This site posed the problem of covering a broad, largely nonpolar surface without stranding the charged groups around it. The target, a DUF3077 domain-containing protein, presented leucines, tyrosines and a tryptophan on its helices, with phenylalanines and isoleucines in neighbouring loops. The binder was an 88-residue minibinder that met this surface with three helices. All structures and outcomes here were computed, and none was measured experimentally.

Target sequence: MTTDNGKTPLTPGKTRFYQGEGKDAQPLFCIEPGIPCQHAREQASELMDYVRHLTLVGVMDEDPRMVWAAHYLSALAKALMDDAELGMAH

Starting design: MSKKLSLEERFERAHEEGDARRGLLLAFIAMLQMARDSGDEELGERAAQAIIELHYIAFGPADISLPADMTLEEVLETLERQVEEAER

Here is the predicted structure of the unmutated complex.
């Protein structure tokens, strides 16, 4: 895949994902800049499918590990979507 | 206590400390374990490949990269090392 004569929308790397709710805030992680926005959206979509499976297992097996994982992964998925939206808007 | 911390306890510590990076690494481990425990080898391979890409997206090239040809077990081992370094 080559860059066309225009520009491929790229993530600006401005959307921060999940900062813990625990004692004292930690530095936020941001989405890596320069990711093709379409790729970031595809990754977020696939990631939400894993979140769906993790939440089901977490409920059915009463497994808090799966619920914790879904919490962090859904935060990443949301950040991917938000950062891609920013990149596509400009 | 001589007992190794459970994955749940490690998540709780990451949350309490506000360490989103460590929390996400633990989440990748849990995702891979779920895929492996499913018994579906194709799902496990897809999960590992997804995590390789997501790791780059979340942590950038400055972190230890995950080569695209890693097996599920190799990805798990690498993620564990990264989490253990963060827990020190």
């Amino acid at each position: 895949m080559t860059t066309d004569n225009g520009k491929t929308p790229l993530t600006p790397g401005k959307t921060r994902f999940y900062q813990g709710e625990g004692k004292d805030a930690q530095p936020l992680f941001c989405i890596e800049p320069g990711i093709p926005c379409q790729h970031a959206r595809e990754q977020a979509s696939e990631l939400m499918d894993y979140v769906r499976h993790l939440t089901l297992v977490g409920v059915m097996d009463e497994d808090p590990r799966m619920v914790w994982a879904a919490h962090y992964l859904s935060a990443l998925a949301k950040a991917l979507m938000d950062d891609a939206e920013l990149g596509m808007a400009h | 206590m001589s007992k190794k911390l459970s994955l749940e306890e490690r998540f709780e510590r990451a949350h309490e400390e506000g360490d989103a990076r460590r929390g996400l690494l633990l989440a990748f481990i849990a995702m891979l374990q779920m895929a492996r425990d499913s018994g579906d080898e194709e799902l496990g391979e897809r999960a590992a490949q997804a995590i390789i890409e997501l790791h780059y997206i979340a942590f950038g090239p400055a972190d230890i990269s995950l080569p695209a040809d890693m097996t599920l077990e190799e990805v798990l081992e690498t993620l564990e090392r990264q989490v253990e370094e963060a827990e020190r």

Every substitution was made in the binder, and each design was compared with the current lead, initially the starting design.

## Design 1: F11W and A47F

F11, in helix 1, lay against target R65, W68, A69 and Y72, while A47, in helix 3, touched target Y50. Enlarging both made predicted affinity much lower. No reliable binding arrangement emerged. Crowding was a plausible cause, though it could not be assigned to either position.

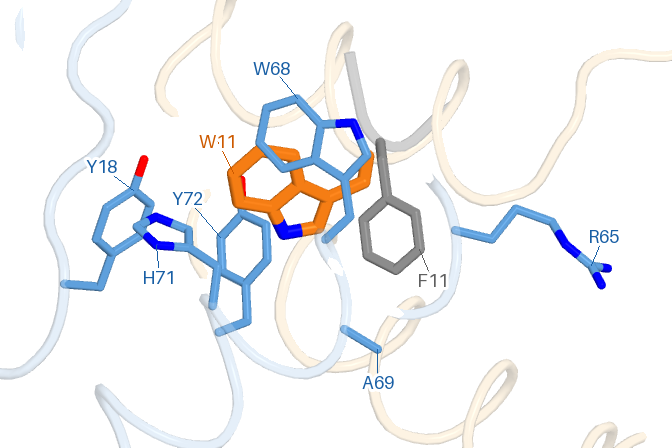
F11W overlaid on the earlier pose near target R65, W68, A69 and Y72, with the old side chain gray, the new one orange and target residues blue. Here and below, any dashes link polar atoms that lie close in one sampled model; the text counts only contacts that most of the models share.

## Design 2: A27Y and L43N

A27, in helix 2, sat against target A69 and L73, and L43, in helix 3, grazed target Y50. Predicted affinity decreased sharply, and the complex could not be modelled with confidence. Tyrosine may have been too large for an alanine's space, although asparagine could also have destabilized helix 3.

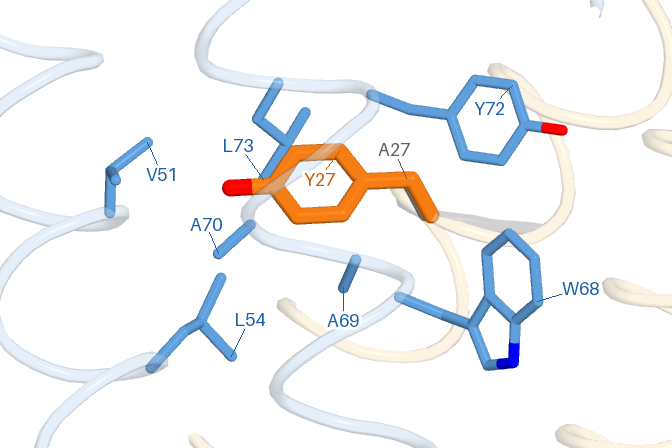
A27Y overlaid on the earlier pose near target A69, Y72 and L73.

## Design 3: L7M and R22I

L7, in helix 1, rested on target R65, whereas R22, in helix 2, had no consistent partner on the target. Predicted affinity increased, and this design became the current lead. M7 kept the R65 contact, and I22 stayed clear of the target. Elsewhere, binder Q33 gained a hydrogen bond to R65 and binder M34 reached target V57. A subtle resettling may have helped, but neither substitution could be credited alone.

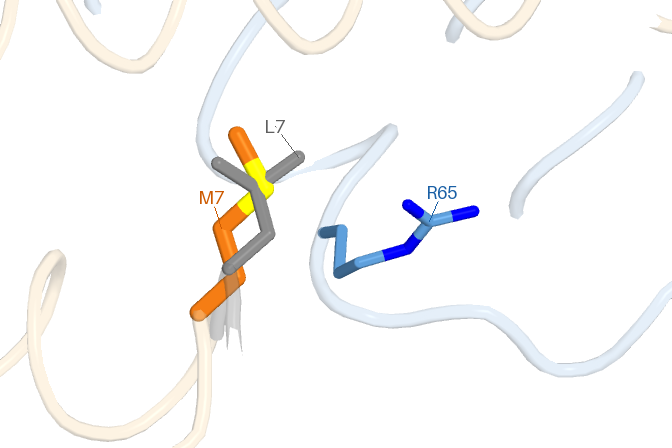
L7M beside target R65.

## Design 4: E12R

E12, in helix 1, leaned on target W68. Reversing its charge left predicted affinity about the same, and the lead was kept. R12 only brushed the ring, suggesting that this contact contributed little.

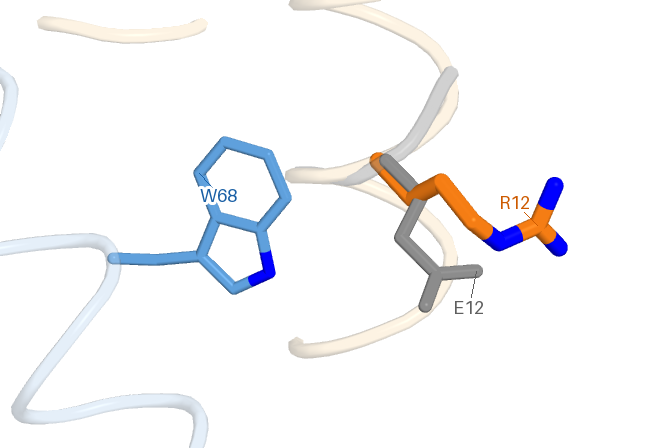
E12R beside target W68.

## Design 5: E16R

E16, also in helix 1, made slight contact with target loop residue G22. Predicted affinity was essentially unchanged, so the substitution was not retained. R16 found no lasting partner, consistent with an exposed position where either charge could remain solvated.

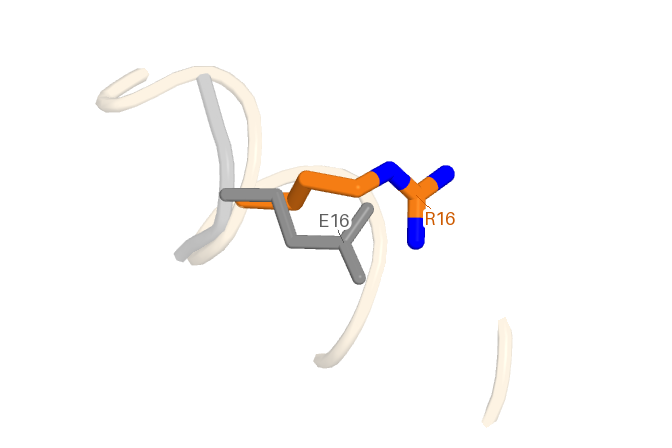
E16R, with no target residue close enough to be drawn.

## Design 6: E17A and A30I

E17, in helix 1, skimmed target D24, and A30, in helix 2, lightly touched target L54, R65, M66 and A69. With both replaced, predicted affinity was far lower. A17 had no persistent contact, while I30 pressed against R65, M66 and A69, and the binder shifted. Binder L24 and L43 gained target Y18 and Y50, respectively, but L24 lost target F17, and both L24 and binder F28 lost target L76. The branched isoleucine may have wedged helix 2 out of place, though it was not tested alone.

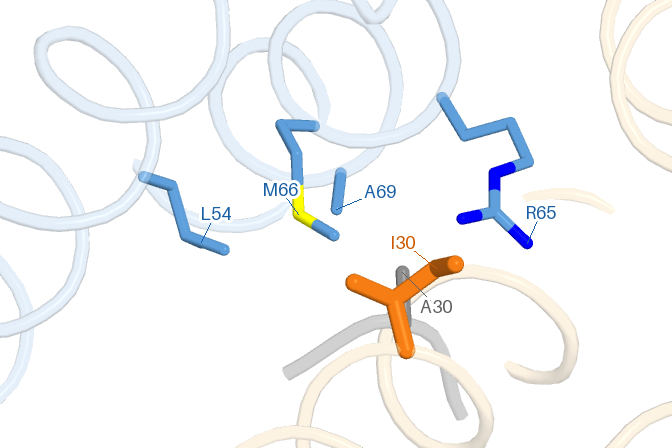
A30I among target L54, R65, M66 and A69.

## Design 7: Q33E and Y56D

Q33, in helix 2, was hydrogen-bonded to target R65, and Y56, in helix 3, lay along target E32. There was no appreciable change in predicted affinity, and the lead stood. E33 formed a salt bridge with R65, while D56 kept only marginal contact with E32. A gain at one site may have offset a loss at the other, or both may have mattered little.

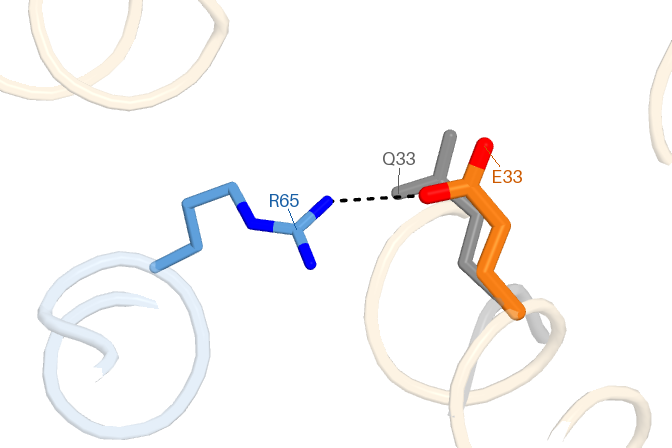
Q33E beside target R65.

## Design 8: G23Y and F28L

Both positions lay in helix 2, where G23 just reached target Y72 and F28 covered target L73 and L76. A steep decrease in predicted affinity followed. The model gave no dependable placement for the binder. Added bulk at the glycine, loss of the aromatic ring, or both could have spoiled the fit.

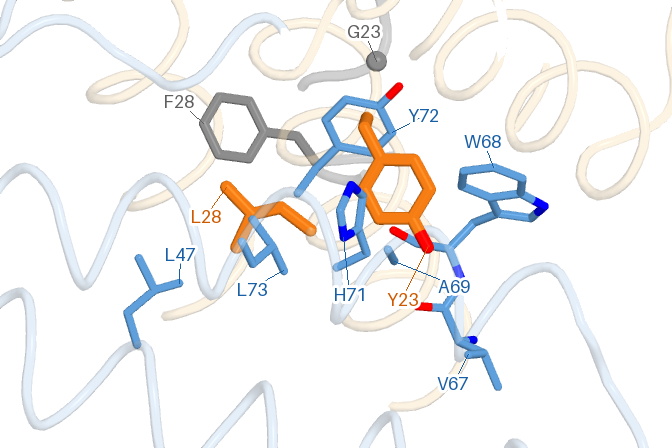
F28L and G23Y overlaid on the earlier pose near target W68, Y72 and L73.

## Design 9: E8D

E8, in helix 1, contacted target P64. Predicted affinity held level with the shorter acid, which was not carried forward. D8 still touched P64 and hydrogen-bonded to the target backbone at R65, but approached the like-charged target D63. Binder H15 gained a hydrogen bond to target Q19 and binder A58 met target F29, while binder R21 and L24 lost target F29 and F17, respectively. These exchanges seemed to cancel.

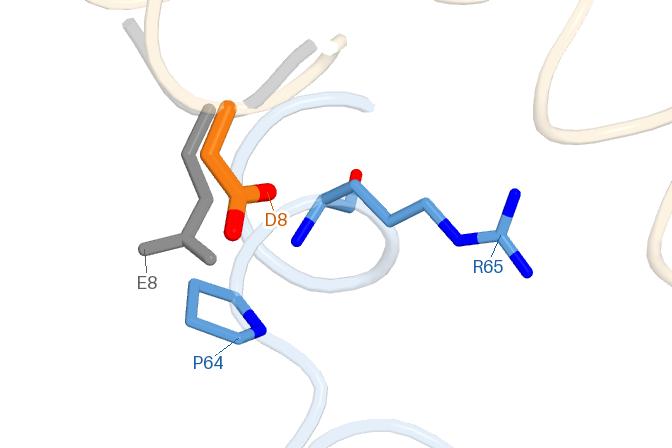
E8D beside target P64 and R65.

## Design 10: F11M and A47P

F11 spanned target R65, W68, A69 and Y72, while A47 touched target Y50 and made a backbone hydrogen bond to it. Predicted affinity decreased. M11 retained the first three contacts but met Y72 through a backbone hydrogen bond instead of packing. P47 still touched Y50, without the hydrogen bond. Either the missing aromatic surface or proline's disruption of helix 3 could have been responsible.

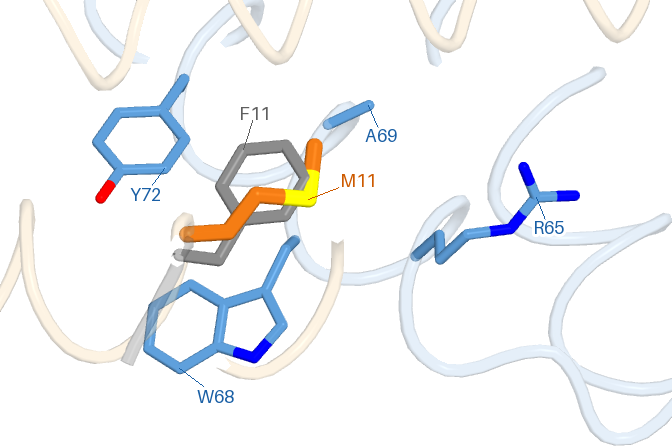
F11M among target R65, W68, A69 and Y72.

## Design 11: G23M

G23, with no side chain, made only glancing contact with target Y72. Methionine here gave a much lower predicted affinity. M23 reached target W68 and Y72, but binder F11 lost its packing with Y72 and binder L24 lost target F17. Together with design 8, this suggested that the glycine left room the interface needed.

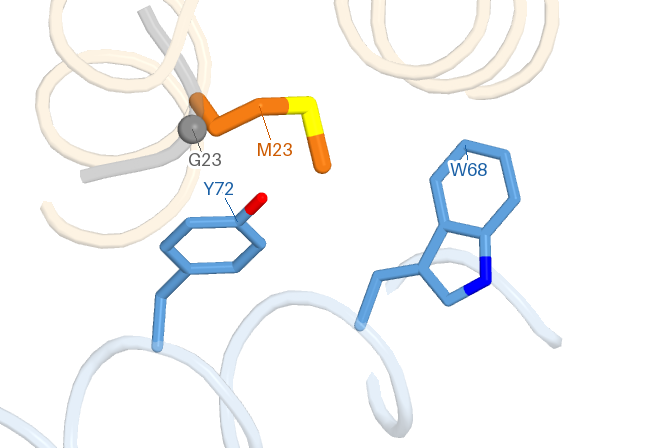
G23M against target W68 and Y72.

## Design 12: E17R and E53N

E17 lay at the fringe of the interface near target D24, and E53, in helix 3, was hydrogen-bonded to target H39. Predicted affinity remained comparable, and neither substitution was kept. R17 formed no stable contact, and N53 gave up the hydrogen bond, only grazing target Q43. That bond appeared dispensable, perhaps because water could replace it.

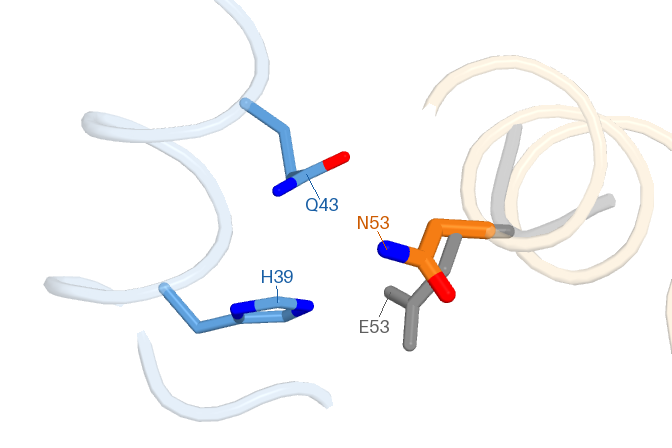
E53N near target H39 and Q43.

## Design 13: F28W and A47L

F28 bridged target L73 and L76, and A47 met target Y50 through packing and a backbone hydrogen bond. For the larger pair, predicted affinity was lower. W28 kept L73 but lost L76, and L47 touched Y50 without the hydrogen bond. Extra nonpolar bulk seemed to fit less well, although the two effects could not be separated.

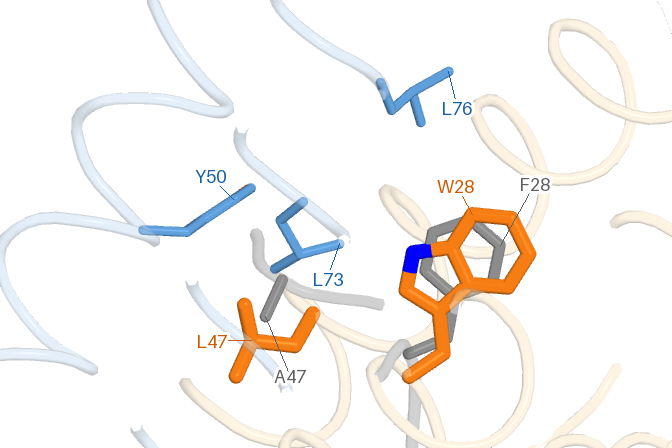
F28W and A47L near target Y50, L73 and L76.

## Design 14: F28I

Here F28, the partner of target L73 and L76, was replaced on its own. Predicted affinity decreased greatly, and no trustworthy complex was obtained. Since the designs carrying leucine or tryptophan here had also lost ground, the site probably required the particular size and flat shape of a phenyl ring.

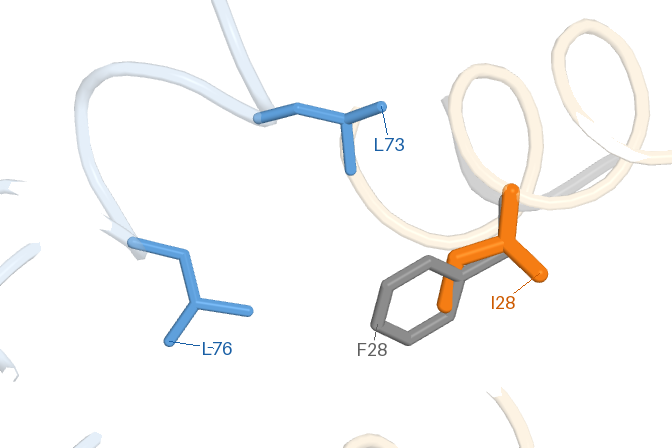
F28I near target L73 and L76.

## Design 15: M31L

M31, in helix 2, nestled against target Y50 and L73. Predicted affinity was higher with leucine, and this design took over as the current lead. L31 preserved both contacts and added target L54, while binder A50 came against target Y50. Similar in volume to methionine but branched and less flexible, leucine probably filled this nonpolar space more snugly.

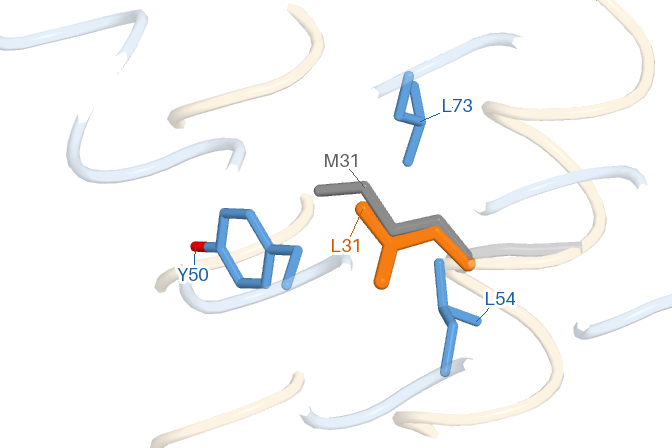
M31L among target Y50, L54 and L73.

## Design 16: L24A

L24, in helix 2, connected target loop residue F17 with target helix residue L76. Trimming it caused a large decrease in predicted affinity. A24 made only faint contact with target F29 and Y72, and binder H15 lost a backbone hydrogen bond to Y72. The truncation likely left a cavity in the hydrophobic interface.

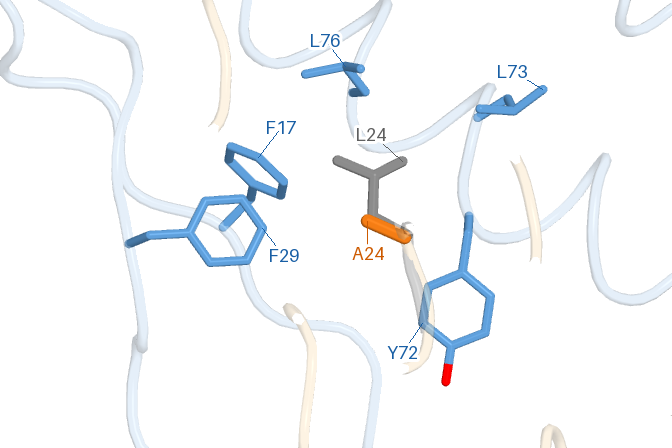
L24A near target F17, F29, Y72, L73 and L76.

## What the predictions favored

The best overall was design 15, which carried L7M, R22I and M31L. Its modelled interface was confident, and its predicted affinity was higher than that of the starting design.

Final design: MSKKLSMEERFERAHEEGDARIGLLLAFIALLQMARDSGDEELGERAAQAIIELHYIAFGPADISLPADMTLEEVLETLERQVEEAER

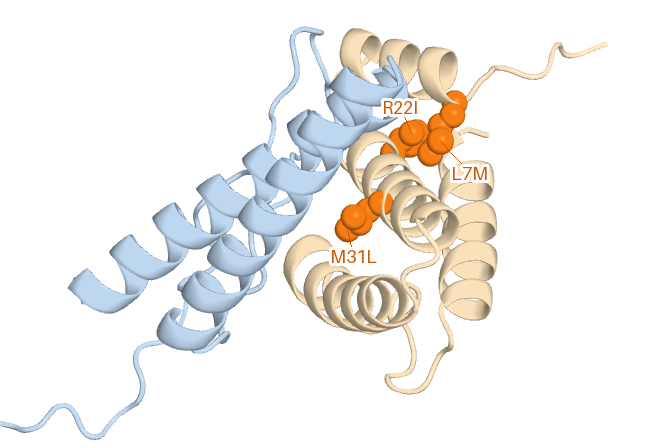
The final complex, with the target pale blue, the binder pale orange and side chains that differ from the start as orange spheres.

The predictions favored a closely fitted nonpolar face on binder helix 2: leucine at 24 for target F17 and L76, phenylalanine at 28 for target L73 and L76, and leucine at 31 for target Y50, L54 and L73. Glycine was preferred at binder position 23. Alanine at 27, 30 and 47 and phenylalanine at 11 also looked worth keeping, though that evidence came from paired substitutions. Binder M34, L54, I57 and F59 extended the nonpolar coverage but were never varied.

Polar binder positions 8, 12, 16, 17, 33 and 53 were more forgiving, as was Y56, but changing them brought no predicted gain, even when a salt bridge formed. The changes to avoid were adding bulk where the helices approached closely, shrinking L24 and reshaping F28.